The starting design is a 63-residue minibinder that lays two helices against a DnaB-like helicase N-terminal domain-containing protein from an Acidobacteriota bacterium. Nothing here is measured: the structures and the effects on binding are all computational predictions.

Target: MDEAERHLSTAEMERSLLAALCASALDPQTHAEILERLAVHTYANPDHKVIFGALLKMPRASAQHIRETLSARLTLLGFPDIDVEPIFELAPPSPERIRTLLHQLSR

Starting design: MPRFPRRDGAFRTRAAQRSFIRQGFRYFLKLIEYREEGLMSDEEFEEEFEDALRLFVENYLAM

Predicted complex (target, then binder):
Amino acid sequence: MDEAERHLSTAEMERSLLAALCASALDPQTHAEILERLAVHTYANPDHKVIFGALLKMPRASAQHIRETLSARLTLLGFPDIDVEPIFELAPPSPERIRTLLHQLSR
Amino acid sequence: MPRFPRRDGAFRTRAAQRSFIRQGFRYFLKLIEYREEGLMSDEEFEEEFEDALRLFVENYLAM
Repeated sequence: MDEAERHLSTAEMERSLLAALCASALDPQTHAEILERLAVHTYANPDHKVIFGALLKMPRASAQHIRETLSARLTLLGFPDIDVEPIFELAPPSPERIRTLLHQLSR
Repeated sequence: MPRFPRRDGAFRTRAAQRSFIRQGFRYFLKLIEYREEGLMSDEEFEEEFEDALRLFVENYLAM
């Protein structure tokens, strides 16, 4: 029985791609593709839109550095209640998974 | 970069106001650290520092 095939909601896809942006190992080309897609995406979860905007101004650093800084920037933006833990609880998607997610969001 | 809408009432309590001030200074110190570590260029740092300062002052005055 194969339970590995999962269908993600749009909000879950958003969260997975945001987690990928927070990973330090992502190659620059894939990172840029995620940024391009998420910049034009219509967000199902409005908190994810705010998180994306906050991430755009942050340098690519370790997940720990991003985690410490992201919450502070969200607070400055006026969103102290946004919980970033769901982003950092998720294992970053594999490059193959990222390609699939980008294709699914492009629809 | 377009401004994101601020949530109404986010900083109404004294505790929330103190947390905002603490988080703002934490963010400024992190930006300085990033520049010193070579993670931001001088140009990137100055742009983000000015933006963060504007957001800090705007939210502080709205308290």

The binder's first helix runs along the target helix that carries H65, E68, T69, A72, R73, T75 and L76. Its second helix brings acidic side chains to target R73 and nonpolar ones to L76 and L77, while its N-terminal end reaches the target loop from G78 to P80. Each trial edits the working design, the best so far, and is compared with it.

## Trial 1: A10F, Y27E and L55Y

Binder A10 rests on target P80, Y27 lies against T69, A72, R73 and L76, and L55 meets L77. The binder bearing A10F, Y27E and L55Y is predicted to stick to the target far worse than the working design. It has no reliable pose from which to read new contacts. Burying a charge in place of a ring may be costly, but the two enlarged side chains could also be responsible.

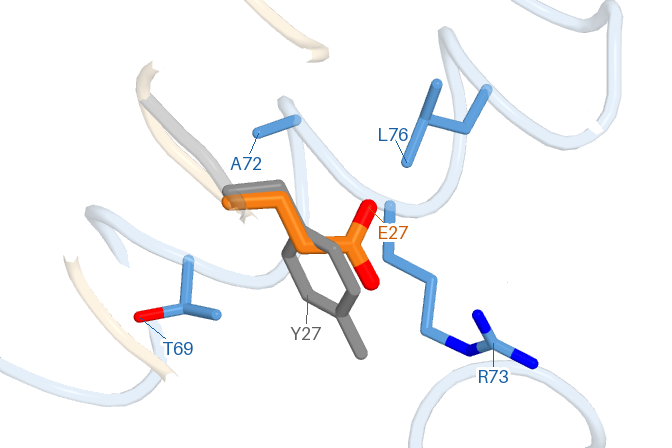
Y27E overlaid on the earlier pose near target T69, A72, R73 and L76, with the old side chain gray, the new one orange and target residues blue. Dashes in these pictures mark polar contacts in a single prediction; the description keeps to bonds found in a majority of the models.

## Trial 2: Y34F, L39E and A52N

Binder Y34 contacts target P59, H65 and T69 and hydrogen-bonds to the H65 backbone. L39 grazes P59 and R60, and A52 grazes L76. Introduced together, Y34F, L39E and A52N give a computed affinity that is severely compromised. The variant's placement is uncertain. Phenylalanine lacks tyrosine's hydrogen-bonding hydroxyl, and the other edits make nonpolar positions polar, so any of them could contribute.

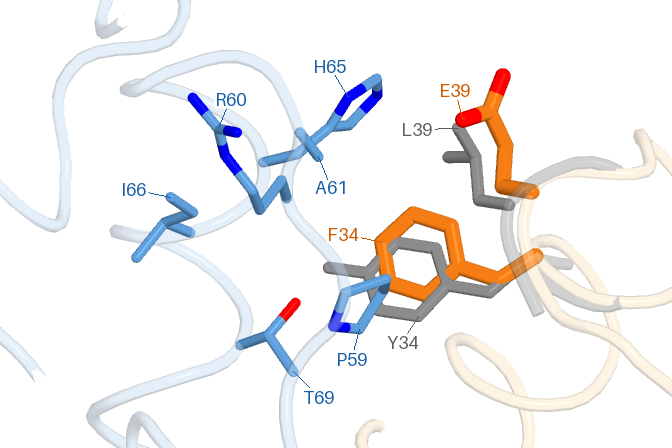
Y34F and L39E overlaid on the earlier pose, with target P59, R60, H65 and T69.

## Trial 3: Y27R

This edit exchanges the binder ring lying across target T69, A72, R73 and L76 for a long, basic side chain. Where Y27R is made, predicted affinity falls steeply, and no dependable pose emerges. The cost belongs to this position alone. Arginine probably covers the patch less well than a flat ring, and it brings positive charge close to target R73.

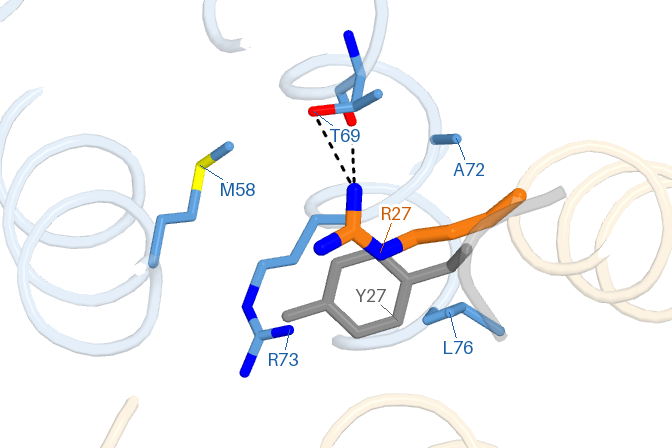
Y27R with target M58, T69, A72, R73 and L76.

## Trial 4: R26K, Y27R and E48Y

Binder R26 only brushes target E68, Y27 covers the patch around A72, and E48 contacts K57 and forms a salt bridge with R73. The R26K, Y27R and E48Y variant is expected to be a much weaker binder than the working design. It too lacks a trustworthy pose. Y27R is very costly by itself, so little can be learned about its companions, although tyrosine cannot supply the charge of E48.

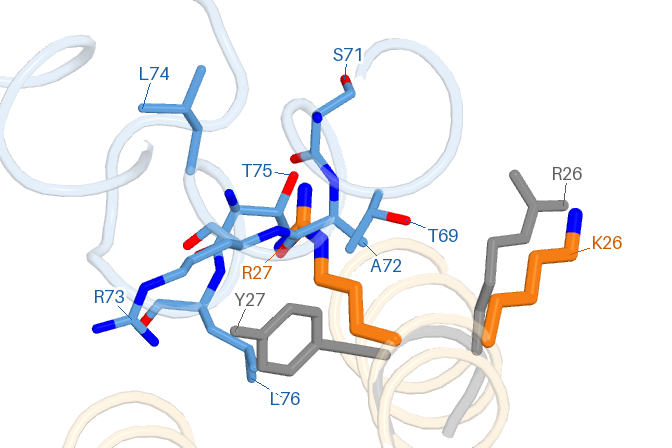
Y27R and R26K overlaid on the earlier pose, with target T69, A72, R73 and L76.

## Trial 5: Y27F and L55M

These conservative edits take the hydroxyl from binder Y27, beside target T69 and R73, and put a more flexible chain at L55, which touches L77. With Y27F and L55M, modelled binding weakens, and the pose is unresolved. The loss is smaller than with Y27R, which suggests that a ring retains some value. Whether the missing hydroxyl or the methionine causes it remains open.

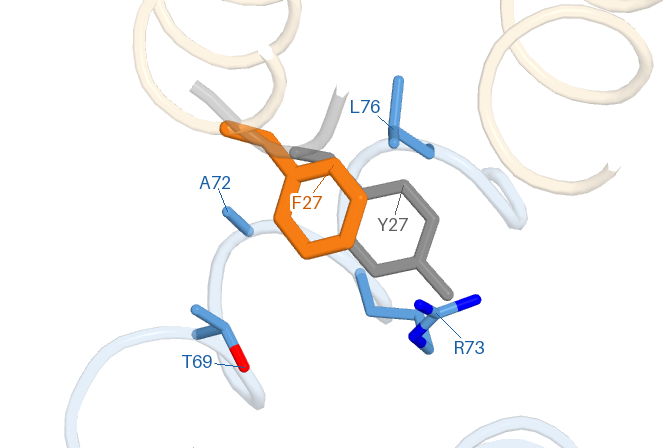
Y27F with target T69, A72, R73 and L76.

## Trial 6: R6Y

Binder R6 sits in the N-terminal loop and leans on target G78. For variant R6Y, predicted target affinity is far lower than for the working design. No convincing pose is found, and the modest original contact does not explain so large a loss. Arginine's charge or flexibility may matter to this end of the binder.

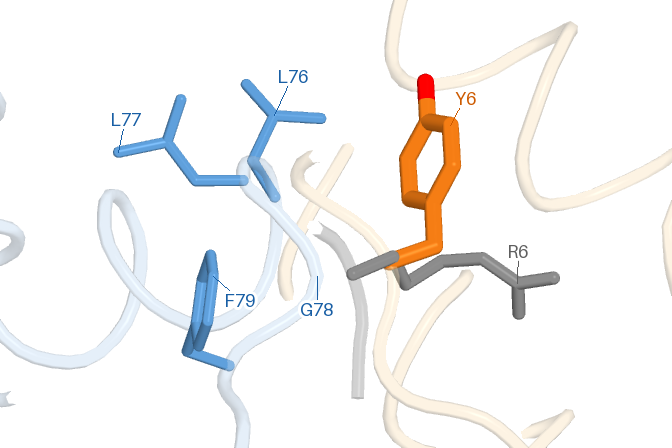
R6Y with target L76, L77, G78 and F79.

## Trial 7: K30W, L39I and L55V

Binder K30 lies against target E68 and T69 and pairs its charge with E68. L39 skims P59 and R60, and L55 touches L77. Bearing K30W, L39I and L55V, the binder is predicted to hold the target less well than the working design.

W30 spreads over H65, E68 and T69, I39 brushes R60, and V55 meets L76 and L77. However, the salt bridge is gone, and binder Y34 loses both its hydrogen bond to H65 and its contact with T69. The bulky tryptophan may crowd this neighbor, though the edit is not tested alone.

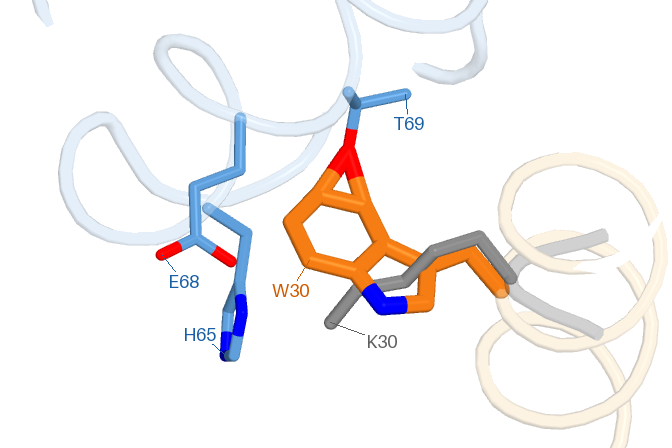
K30W with target H65, E68 and T69.

## Trial 8: D51A and A52V

On the binder's second helix, D51 forms a salt bridge with target R73 and A52 lightly touches L76. Introducing D51A and A52V leaves the computed affinity badly compromised, with no well-defined pose. Alanine deprives R73 of a charge partner, and branched valine may fit poorly in the space or in the helix. The two effects cannot be separated.

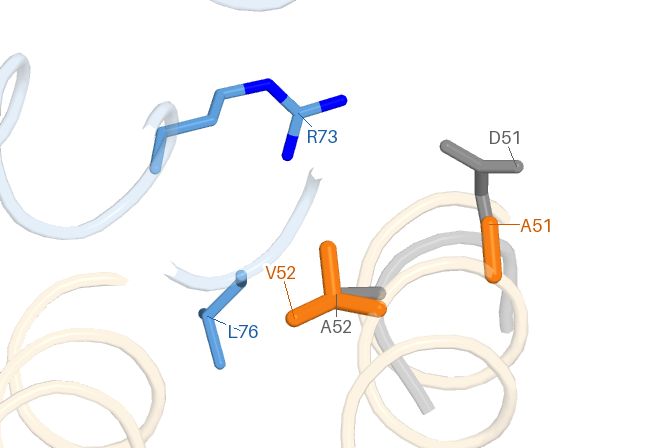
A52V and D51A with target R73 and L76.

## Trial 9: R7Q, F11L and D51S

Binder R7 forms a salt bridge with target D47, contacts F79 and shares a backbone hydrogen bond with G78. F11 covers G78 and P80, and D51 pairs with R73. Where R7Q, F11L and D51S are made, predicted affinity drops sharply, and the binder cannot be placed with confidence. The edits remove charges and a ring at once. D51 is also replaced in the preceding trial, which hints at its importance without proving it.

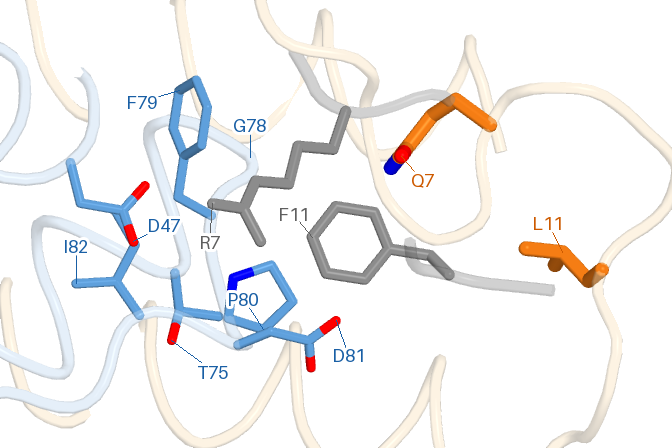
R7Q and F11L overlaid on the earlier pose, with target D47, G78, F79 and P80.

## Trial 10: R6I

The binder arginine resting on target G78 now becomes a shorter, branched hydrocarbon. The R6I variant is modelled as a weaker binder than the working design. I6 makes only glancing contact with G78. Since tyrosine also loses ground here, this loop position may prefer a flexible, charged side chain to a largely nonpolar one.

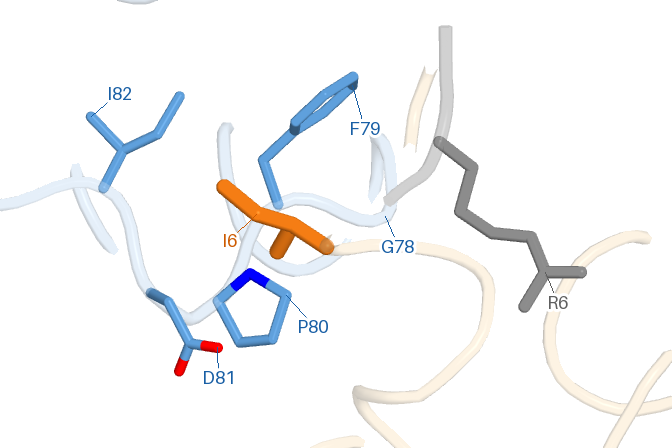
R6I, with the old binder overlaid on the new pose, near target G78, F79 and P80.

## Trial 11: R26Y and N59Q

Binder R26 makes slight contact with target E68, and N59 hydrogen-bonds to the backbone of L76. With R26Y and N59Q, predicted binding improves, and both edits enter the working design.

Y26 settles against E68 and hydrogen-bonds to its backbone. Q59 only brushes L76, L77 and G78, and binder Y34 loses its contact with target P59. The tyrosine's firmer hold is the likelier source of the gain, but neither edit is isolated.

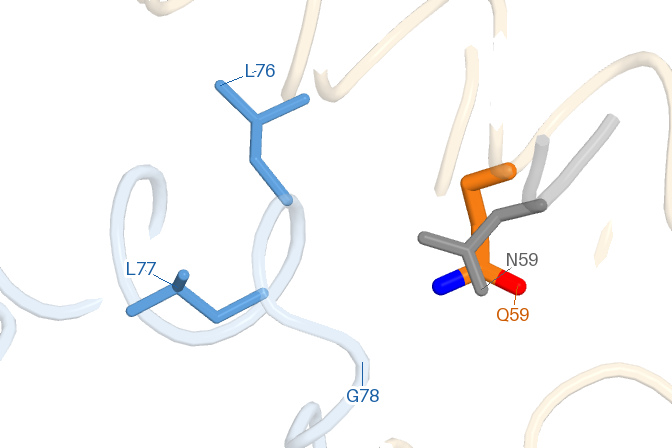
N59Q with target L76, L77 and G78.

## Trial 12: Y27S

This edit keeps a hydroxyl at binder position 27 but removes the ring that covers target T69, A72, R73 and L76. For variant Y27S, computed affinity is much lower than for the working design. S27 scarcely reaches A72, R73 and L76, and binder Y34 comes away from T69. Serine adds no charge, so the loss suggests that filling this space matters in its own right.

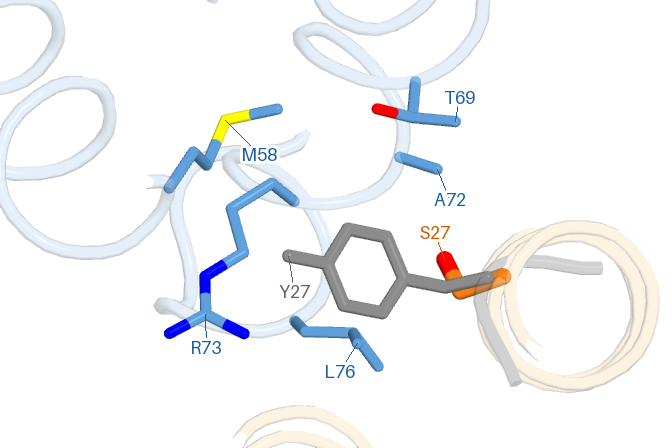
Y27S with target M58, T69, A72, R73 and L76.

## Trial 13: Y27E

Glutamate now replaces binder Y27 alone, where the ring meets target R73 and its uncharged neighbors. The binder bearing Y27E is expected to stick far less well than the working design, and its pose is indeterminate. A possible attraction to R73 apparently cannot make up for the ring. Basic, acidic and small polar replacements all fare badly, pointing to a need for broad, mostly nonpolar contact.

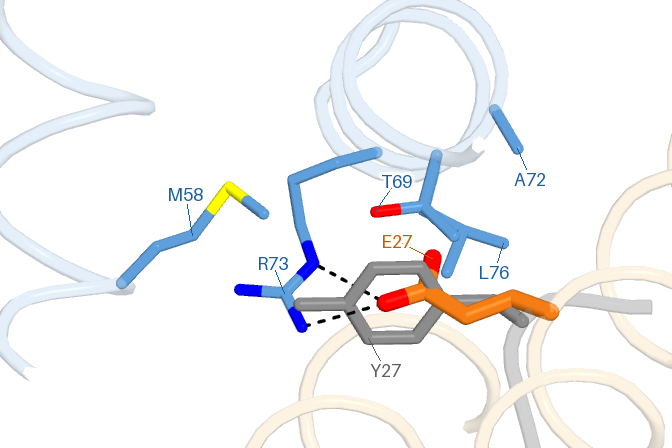
Y27E with target M58, T69, A72, R73 and L76.

## Trial 14: Y27K, A52Q and L55E

All three binder positions border target L76: Y27 lies against it, A52 grazes it, and L55 now contacts both it and L77. Introduced together, Y27K, A52Q and L55E greatly compromise the predicted affinity. No credible pose results. Surrounding a leucine with charged and polar groups is probably unfavorable, although losing Y27 might be enough to account for the result.

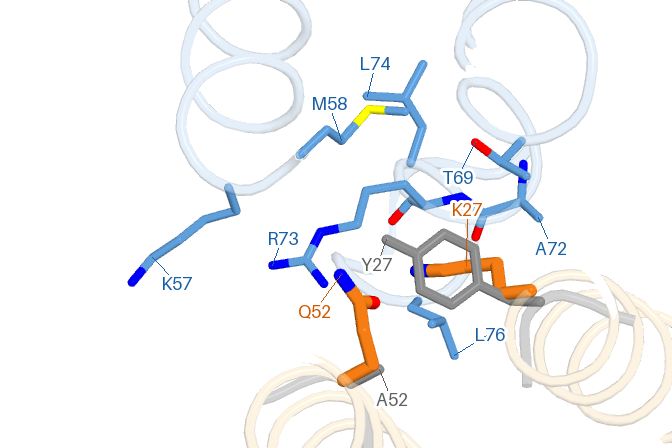
Y27K and A52Q overlaid on the earlier pose, with target T69, A72, R73 and L76.

## Trial 15: A10V

Binder A10 presents a methyl group to target P80. Where A10V is made, modelled affinity is roughly preserved, and the edit is not carried forward. V10 still rests on P80, while binder R7 loses its salt bridge with target D47. This edge of the interface seems to accept a slightly larger side chain without rewarding it.

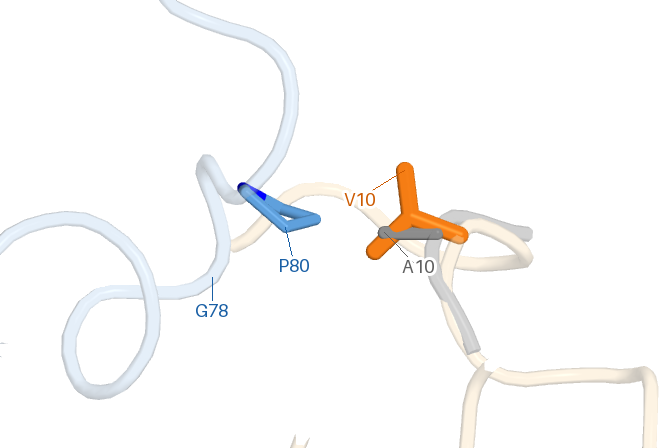
A10V with target G78 and P80.

## Trial 16: S19N

Binder S19, in the first helix, has no lasting contact with the target. The S19N variant is predicted to be a stronger binder than the working design and takes its place.

N19 makes no steady contact either. Elsewhere, binder R6 regains its contact with target G78, R7 recovers its backbone hydrogen bond to G78, and Q59 hydrogen-bonds to the L76 backbone. The effect appears indirect, and the contacts do not show how asparagine produces it.

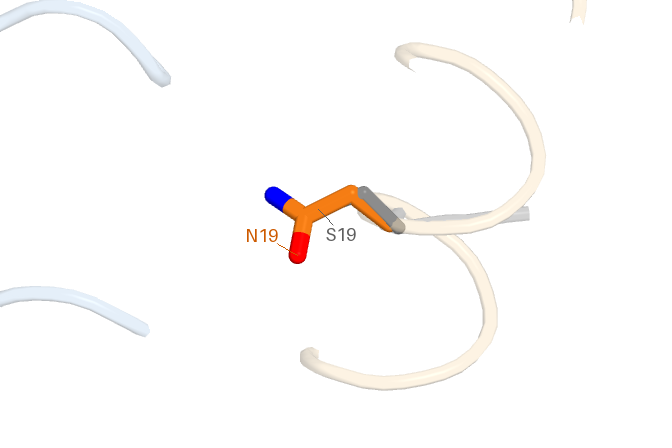
S19N, with no target residue close enough to be drawn.

## Trial 17: F20L, L29A and M40I

Binder F20 lies on target T75 and L76, whereas L29 and, by this stage, M40 have no steady target contact. With F20L, L29A and M40I, computed binding improves, and all three edits are kept.

The pose shifts. L20 only skims T75 and L76, A29 stays clear, and I40 rests on P59. Binder E48 regains its salt bridge with R73, and Q59 settles on G78. Meanwhile R6 and R7 give up their contact and hydrogen bond with G78, and R7 its salt bridge with D47. The new seating may suit the two helices better, but no single edit can take the credit.

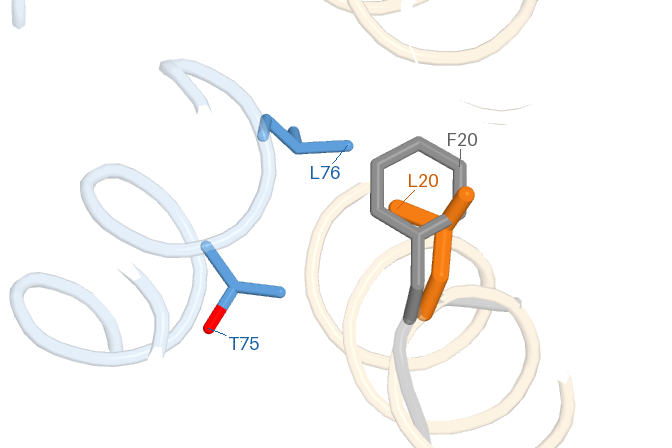
F20L with target T75 and L76.

## What the target asks of a binder

The best design overall carries S19N, F20L, R26Y, L29A, M40I and N59Q. It has a confidently modelled interface and is predicted to bind far better than the starting design.

Final design: MPRFPRRDGAFRTRAAQRNLIRQGFYYFAKLIEYREEGLISDEEFEEEFEDALRLFVEQYLAM

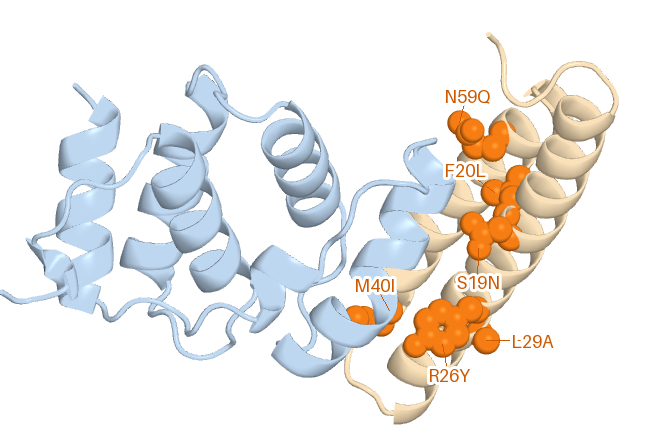
The final complex, with the target pale blue, the binder pale orange and side chains that differ from the start shown as orange spheres.

Above all, the predictions favor tyrosine at binder position 27, covering target T69, A72, R73 and L76 and, in the final model, hydrogen-bonding to R73. Along the same helix, they favor side chains that combine packing with polar bonds. Y26 bonds to the backbone of target E68, K30 pairs with its charge, and Y34 bonds to E68 and the H65 backbone. Binder Q23 adds contact with target A72 and T75.

The favored arrangement also offers acidic E48 and D51 to target R73, nonpolar L55 and F56 to the L76 and L77 patch, and Q59 to G78. In the binder's connecting loop, nonpolar L39 and I40 meet target H65 and P59. Support for these positions comes from modelled contacts and combined edits, so it is less direct than for Y27.

The predictions argue most clearly against small or charged residues at position 27. They also disfavor tyrosine or isoleucine at position 6, at least before the pose shifts. More tentatively, they discourage removing the acids beside target R73, placing polar groups around target L76, or trading the salt bridge of binder K30 for bulk.